The surface in question combines an exposed sheet, bearing hydrophobic and acidic side chains, with neighbouring loops and a short stretch of helix. It belongs to RsfS, the bacterial ribosomal silencing factor, and an 83-residue minibinder covers it with two helices.

Target: MRRNSSSRRKPEKHLTPSPASSLSLARELAHLLEEKKARRMRLLDIGAHCSYTDFVLLASAGNERHARALAEHLIESMREKKRRPLGVEGVDAGQWVLLDFGDAVVHILQEPVRELYDLDHLWPDTVEHPVGEDA

Starting binder: MTEIERLELRAKGYAEEIAEQEKGRRRTNKAIAEVEEEGGEDAPEILKALRALKEKQFEEYKETVFKYFQTPKELAEARRRAQ

Co-folded model of the target and the binder:
């Protein structure tokens, strides 16, 4: 029997909690980021308002090399678990890295870029799950 | 129409545009992966075009976020004022 995590489309008109499997994925990604010292992590449950993913995980990197190292750690660690990302953007520049794991999307940004784009406020009215030191 | 209702419409339009851009990026990344796996004589040229598209798509996504970055913040503030 095939797992259907990739076939799940979030209802746009319903305030339905995101699946536990998606939350587990997002928390696993957050733990990996914490292992490599990502800062200001936020885990946003956006599935009720979004058709492409269930969770957004935001994190800050200290510089471009740190952003690349964080991205590489996620990619390598999740590959070992047979969970390759659907896409990765921005790794070379290391200013804003986007890793699309399907049910969770990870954004790693240097702090000035994070403030300039104000990505933290892109998704209003979302449930935030504790991660990192506040978990 | 109230301030909150106006801001909610803007936020919805913004979210829908982002969602479409994310779907487009997924299609482009899937195409890249398929060409990389299949290979072939034309793969280098096809990949060059797809990677250029991928870069353009991410730049457009960042521009969309920049253009609309104040709306969710304004909405949160308006809701606090209405309490």
């Amino acid at each position: 029997m095939r797992r259907n995590s990739s076939s799940r489309r979030k209802p746009e008109k319903h305030l339905t909690p995101s699946p536990a499997s998606s939350l587990s994925l997002a928390r696993e990604l957050a733990h990996l980021l914490e292992e490599k010292k990502a800062r200001r992590m936020r885990l946003l449950d956006i599935g009720a308002h979004c058709s492409y993913t269930d969770f957004v995980l935001l994190a800050s990197a200290g510089n471009e090399r740190h952003a690349r190292a964080l991205a590489e750690h996620l990619i390598e660690s999740m590959r070992e678990k047979k969970r390759r990302p659907l896409g990765v953007e921005g790794v070379d520049a290391g200013q804003w890295v986007l890793l699309d794991f399907g049910d969770a999307v990870v954004h790693i940004l240097q702090e000035p870029v994070r403030e300039l784009y104000d990505l933290d406020h892109l998704w209003p009215d979302t449930v935030e799950h504790p991660v990192g030191e506040d978990a | 129409m109230t301030e909150i209702e106006r801001l909610e419409l803007r936020a919805k339009g913004y979210a829908e545009e982002i969602a479409e851009q994310e779907k487009g990026r997924r299609r482009t990344n899937k195409a890249i992966a398929e060409v990389e796996e299949e290979g072939g004589e034309d793969a280098p040229e096809i990949l060059k075009a797809l990677r250029a598209l991928k870069e353009k798509q991410f730049e457009e996504y960042k521009e969309t976020v920049f253009k609309y970055f104040q709306t969710p913040k304004e909405l949160a503030e308006a809701r606090r004022r209405a309490q």

All structures and binding outcomes here are computed, and none has been measured. Mutated residues are the binder's, and the partners they touch are the target's. Each design builds on the current lead, initially the starting binder.

Q: In helix 1, Glu22 rests on target Tyr52, near the like-charged Asp100. Is Glu22Gln a good idea or a bad one?

A: A good one: predicted affinity rises, and this becomes the current lead. Gln22 keeps Tyr52 and hydrogen-bonds to Asp100, probably replacing repulsion with attraction.

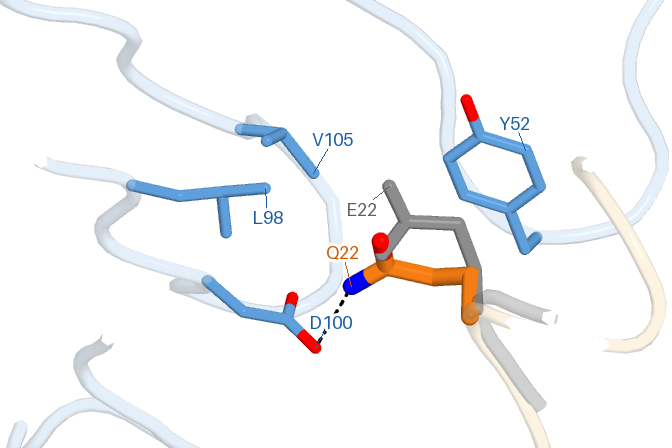
Glu22Gln near Tyr52 and Asp100, with the old side chain gray, the new one orange and target residues blue. Here and below, any dashes link polar atoms that lie close in one sampled model; the discussion ignores those that don't recur across predictions.

Q: In helix 2, Tyr61 lies against target Trp96, Leu98 and His107. Would Tyr61Phe be preferred over the current lead?

A: No, neither is predicted to bind better, so the lead stays. Phenylalanine keeps the same partners, suggesting the hydroxyl adds little.

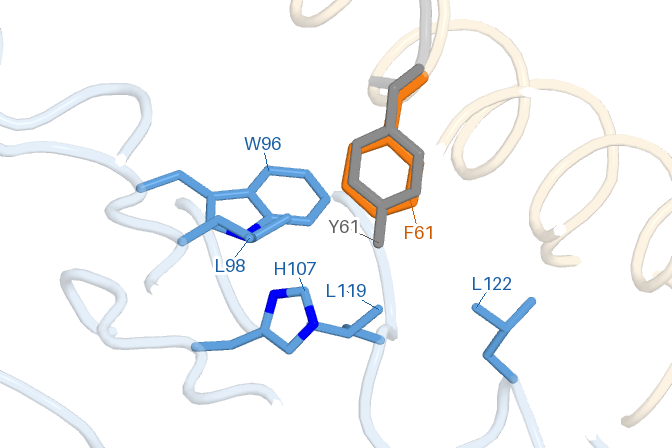
Tyr61Phe beside Trp96, Leu98 and His107.

Q: Arg26 in helix 1 salt-bridges target Asp100 and hydrogen-bonds to the Tyr52 and Gly102 backbones. Along helix 2, Tyr61 covers the sheet, Val65 touches Trp96, Tyr117 and Leu122, and Phe69 meets Asp118. Would binding suffer with Arg26Ile + Tyr61Phe + Val65Leu + Phe69Trp?

A: Yes, predicted binding suffers badly. No reliable pose emerges. Isoleucine cannot make arginine's polar bonds, but the larger residues at 65 and 69 could also be responsible.

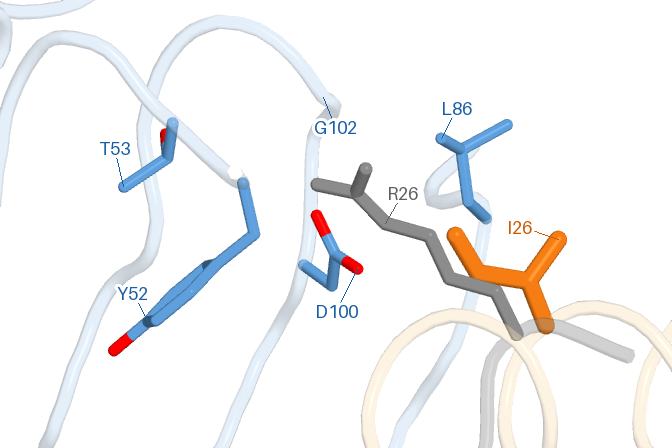
Arg26Ile near Tyr52, Asp100 and Gly102.

Q: Asn29 in helix 1 hydrogen-bonds to target Glu89, while Lys54 in helix 2 salt-bridges it and bonds to the Val88 backbone. Changing these along with Arg26 and Val65, should Arg26Met + Asn29Arg + Lys54Arg + Val65Ile keep, gain or lose binding?

A: It is likely to lose a great deal. The pose shifts: Arg29 takes over Asp100 from position 26, Arg54 bonds to Leu86's backbone instead of Val88's, and Ile65 retains only Leu122. The new salt bridge apparently cannot offset the disruption.

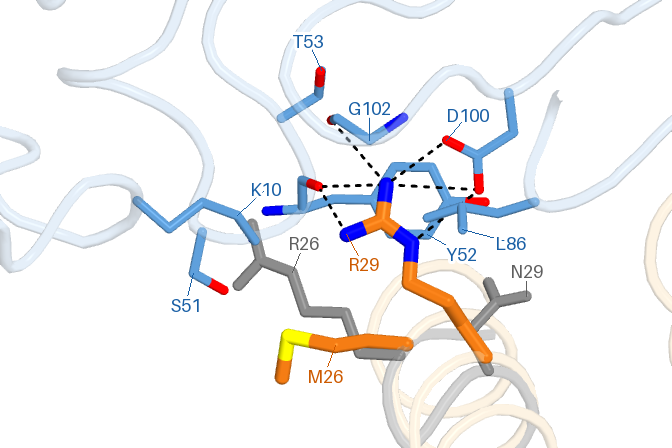
Arg26Met and Asn29Arg near Tyr52 and Asp100, with the old binder laid onto the new pose.

Q: Arg26 holds target Asp100, and Phe69 leans on Asp118. Is Arg26Ala + Phe69Leu a better binder than the current lead?

A: No, it is predicted to be poorer. Ala26 has no lasting contact, and Leu69 moves to His121 and Leu122. Losing arginine's bonds without replacement is a plausible cause.

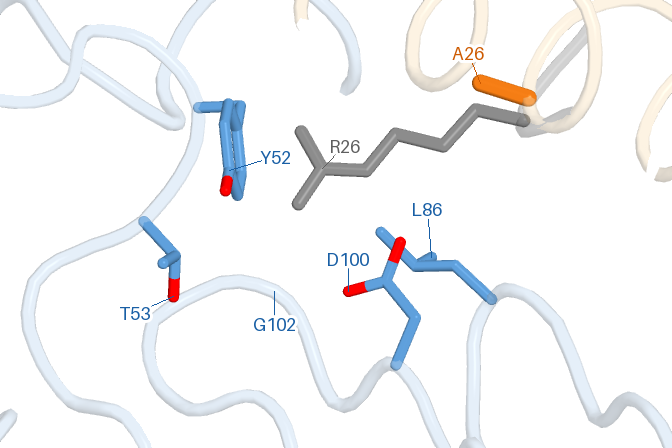
Arg26Ala near Tyr52, Leu86 and Asp100.

Q: Ala19 in helix 1 touches target Tyr52, Pro44 in helix 2 has no steady partner, Lys54 holds Val88 and Glu89, and Val65 sits by Trp96. Would Ala19Pro + Pro44Glu + Lys54Arg + Val65Leu strengthen the grip?

A: No, the modelled grip weakens. Arg54 loses the salt bridge and backbone bond, and Leu65 trades Tyr117 for Leu119. Pro19 still touches Tyr52 but may strain its helix.

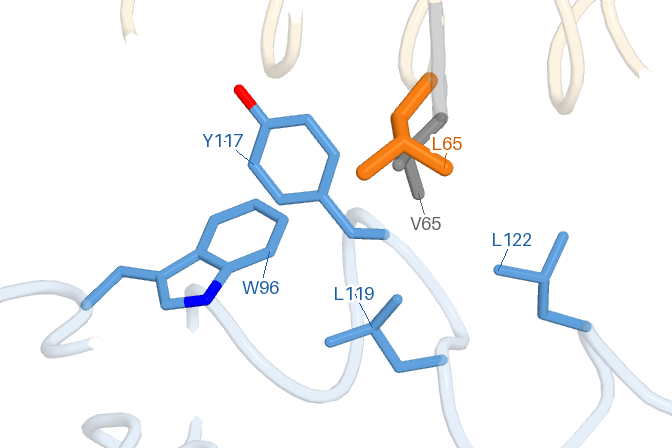
Val65Leu among Trp96, Tyr117, Leu119 and Leu122.

Q: Lys23 in helix 1 grazes target Ser51, Asn29 bonds to Glu89, Tyr61 lies on Trp96, and Phe66 in helix 2 rests on Tyr117. How about Lys23Val + Asn29Asp + Tyr61Trp + Phe66Arg?

A: A bad idea: predicted binding plunges, and no dependable pose is found. Asp29 might repel Glu89, Trp61 might crowd the sheet, and Arg66 removes an aromatic partner for Tyr117.

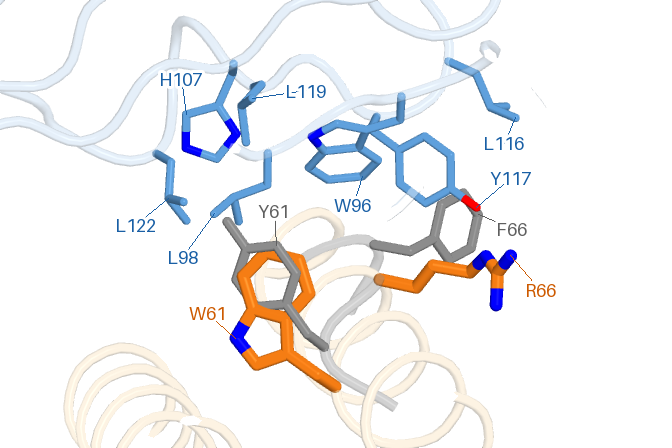
Tyr61Trp and Phe66Arg near Trp96 and Tyr117, with the variant laid onto the earlier pose.

Q: In helix 2, Phe58 spans target Glu89, Gly90, Trp96 and Leu98, and Tyr68 touches Leu122. Would Phe58Leu + Tyr68His be preferred?

A: No, the current lead is predicted to bind far better. His68 keeps Leu122, but Leu58 reaches only Glu89. Lost hydrophobic coverage at 58 is the likelier culprit.

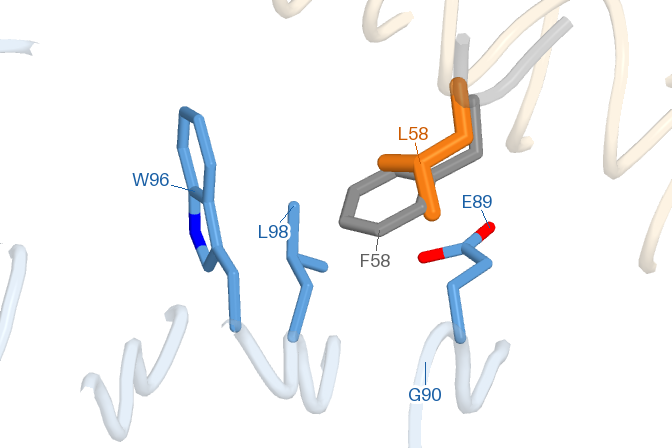
Phe58Leu by Glu89, Gly90, Trp96 and Leu98.

Q: Ala33 in helix 1 has no steady partner, and Phe69 lies against target Asp118. Would binding suffer with Ala33Arg + Phe69Ala?

A: No, it is predicted to improve, and both mutations enter the current lead. Arg33 hydrogen-bonds to the Pro85 backbone despite the nearby positive Arg84, while Ala69 only brushes Tyr117 and Asp118. Either the added bond or the reduced bulk could help.

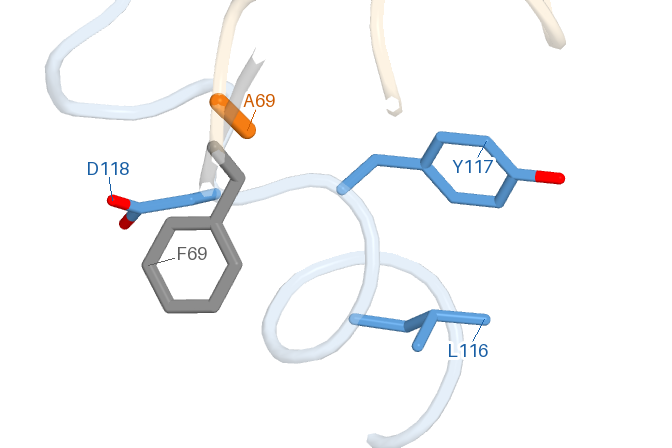
Phe69Ala beside Leu116, Tyr117 and Asp118.

Q: Glu16 in helix 1 makes no lasting contact, while Val65 touches target Trp96, Tyr117 and Leu122. Should Glu16Ile + Val65Ala keep, gain or lose binding?

A: It is likely to keep it, and the lead stands. Ile16 finds no partner and Ala65 retains only Leu122, so valine's other contacts seem dispensable.

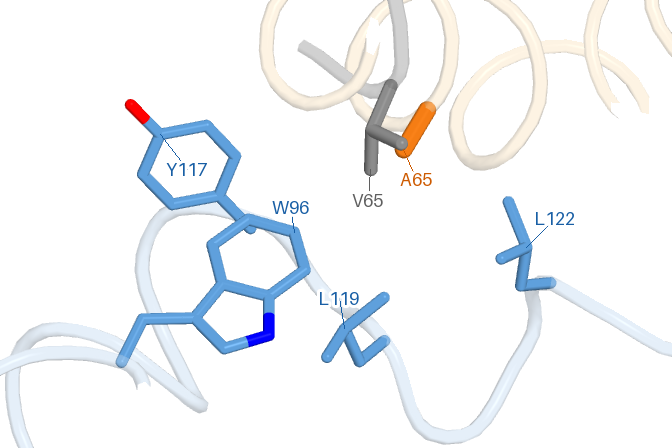
Val65Ala near Trp96, Tyr117 and Leu122.

Q: Ala11 in helix 1 and Pro72 in helix 2 lack steady partners, while Gln22 and Arg26 both engage target Tyr52 and Asp100. Is Ala11Leu + Gln22Glu + Arg26His + Pro72Arg the better binder?

A: Yes, by prediction, and all four carry forward. The pose shifts, with Glu22 hydrogen-bonding to Tyr52, His26 resting on it, and the binder's Asn29 taking over Asp100. Arg72 salt-bridges Asp118 and touches His121, while Leu11 stays uninvolved. No mutation can be credited alone, but this arrangement seems to need neither Gln22 nor Arg26.

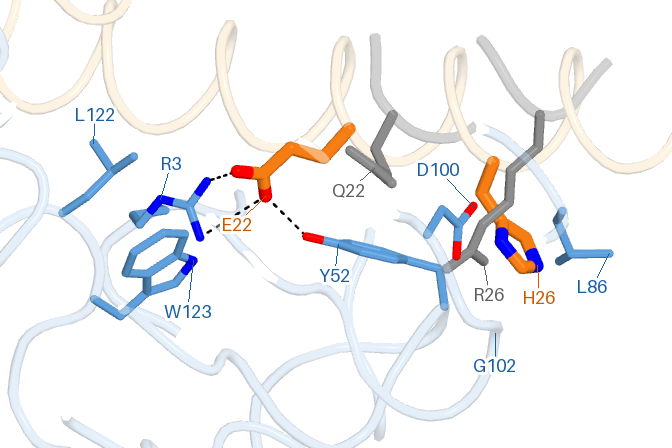
Arg26His and Gln22Glu near Tyr52 and Asp100.

Q: Glu16 still has no steady target partner. Would Glu16Arg strengthen the grip?

A: No, predicted binding stays roughly level, as does the lead. Arg16 finds no partner either, probably explaining why reversing the charge matters so little.

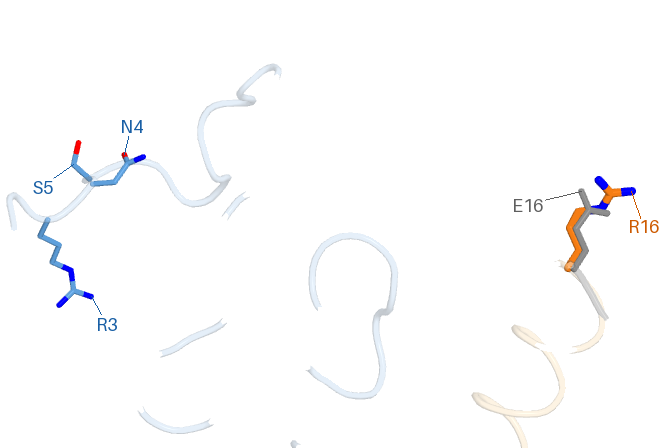
Glu16Arg with Arg3, Asn4 and Ser5.

Q: Ala69 now rests on target Tyr117. Is Ala69Lys a good idea or a bad one?

A: Neither: predicted binding holds steady, and alanine stays. Lys69 adds a hydrogen bond to the Leu116 backbone and touches Asp118. These extra contacts don't explain the flat result.

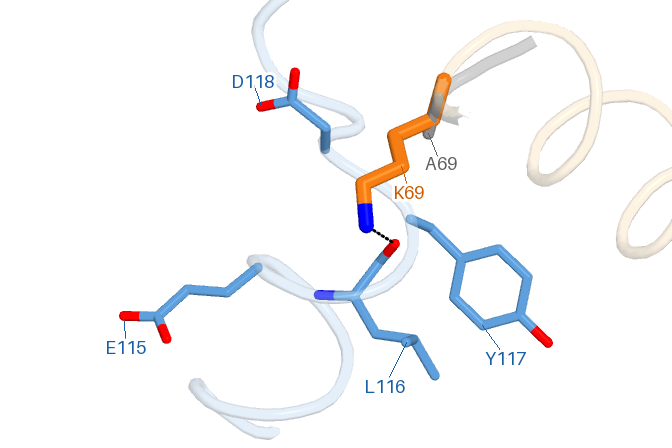
Ala69Lys beside Leu116, Tyr117 and Asp118.

Q: Lys54 bonds to the target's Val88 backbone and salt-bridges Glu89. Would Lys54Tyr be preferred?

A: No, the current lead is predicted to bind far better. Tyr54 lies against Gly87 and Glu89 but makes neither bond, and the binder's Glu55 now sits near the like-charged Glu89. This strand appears to need a well-placed positive group.

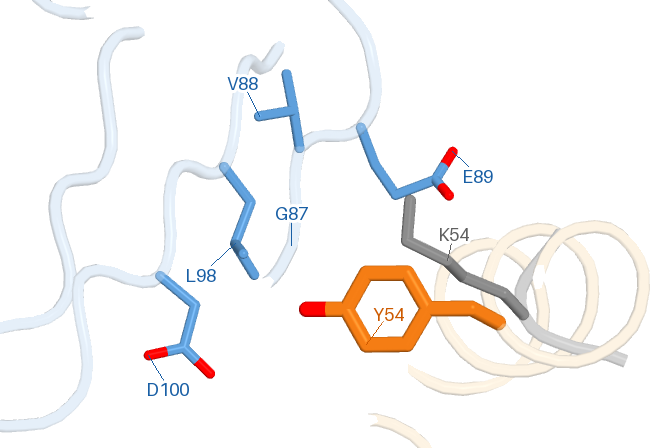
Lys54Tyr by Gly87, Val88 and Glu89.

Q: Phe58 covers target Glu89, Trp96 and Leu98, and Tyr61 also touches Trp96. Would binding suffer with Phe58Tyr + Tyr61Ala?

A: Yes, it is predicted to suffer. Tyr58 hydrogen-bonds to the Trp96 backbone but gives up Leu98, and Ala61 loses touch with the target. Thinner hydrophobic packing probably outweighs the new bond.

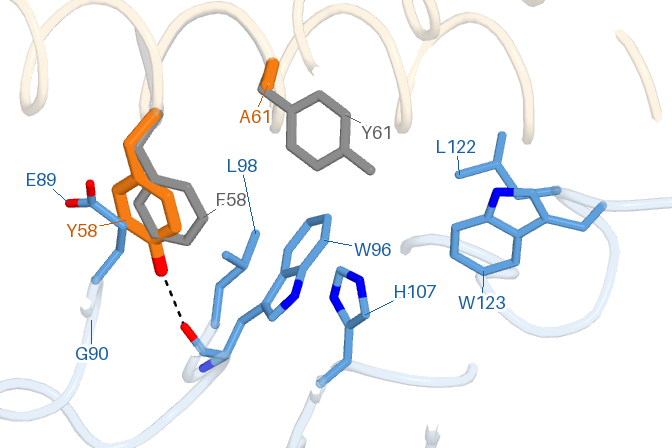
Phe58Tyr and Tyr61Ala around Glu89, Trp96 and Leu98.

Q: Glu22 bonds to target Tyr52, Lys23 skims Ser51 and Tyr52, Glu36 in helix 1 salt-bridges Arg84, and Tyr61 touches Trp96. Should Glu22Arg + Lys23Leu + Glu36Ser + Tyr61His keep, gain or lose binding?

A: It is likely to keep it, leaving the lead unchanged. In a shifted pose, Arg22 salt-bridges Asp100 and bonds to the Tyr52 and Gly102 backbones, much as Arg26 once did. His61 keeps Trp96, while Leu23 and Ser36 lose contact. Gains and losses may cancel.

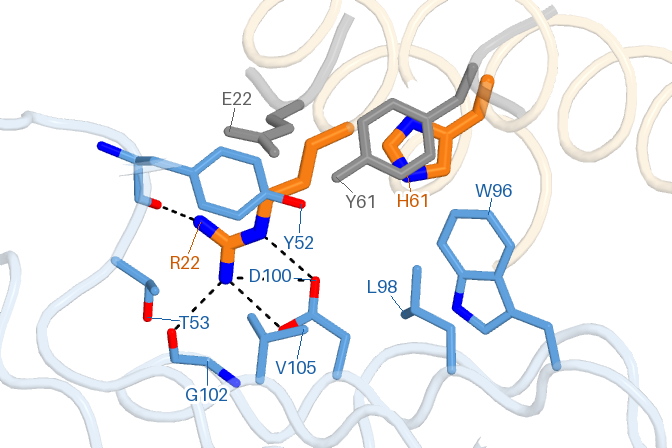
Glu22Arg and Tyr61His near Tyr52, Trp96 and Asp100.

The best design is the starting binder with Ala11Leu + Arg26His + Ala33Arg + Phe69Ala + Pro72Arg, position 22 having returned to glutamate. It is predicted to bind far better than the start, with a confidently modelled interface.

Final binder: MTEIERLELRLKGYAEEIAEQEKGRHRTNKAIREVEEEGGEDAPEILKALRALKEKQFEEYKETVFKYAQTRKELAEARRRAQ

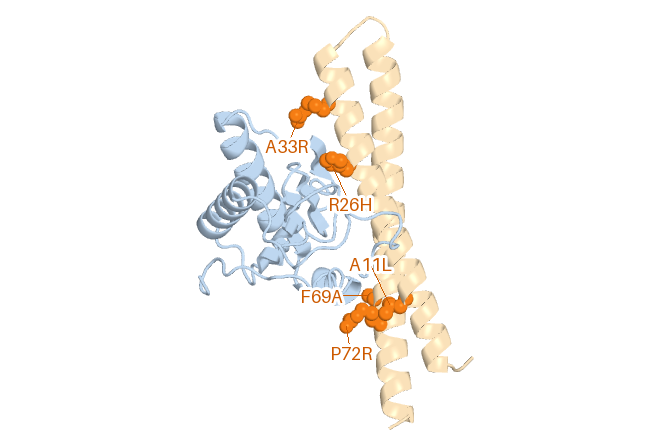
The final complex, target pale blue and binder pale orange, with side chains that differ from the start as orange spheres.

The predictions favor lysine at binder position 54, pairing with target Glu89 and the Val88 backbone, and phenylalanine at 58, covering Trp96 and Leu98. Position 61 appears to want a modest ring against Trp96: tyrosine, phenylalanine or histidine. Target Asp100 seems to want a hydrogen-bond donor, which can come from 22, 26 or 29 depending on the pose. At the edges, the best design uses arginines at 33 and 72 to reach the Pro85 backbone and Asp118, though neither was tested alone. Positions 16 and 69 allow some variety, and 65 tolerates alanine.

The clearest thing to avoid is tyrosine at 54. Leucine at 58, aliphatic residues at 26, larger residues at 65, and alanine or tryptophan at 61 also accompany predicted losses, though always alongside other mutations.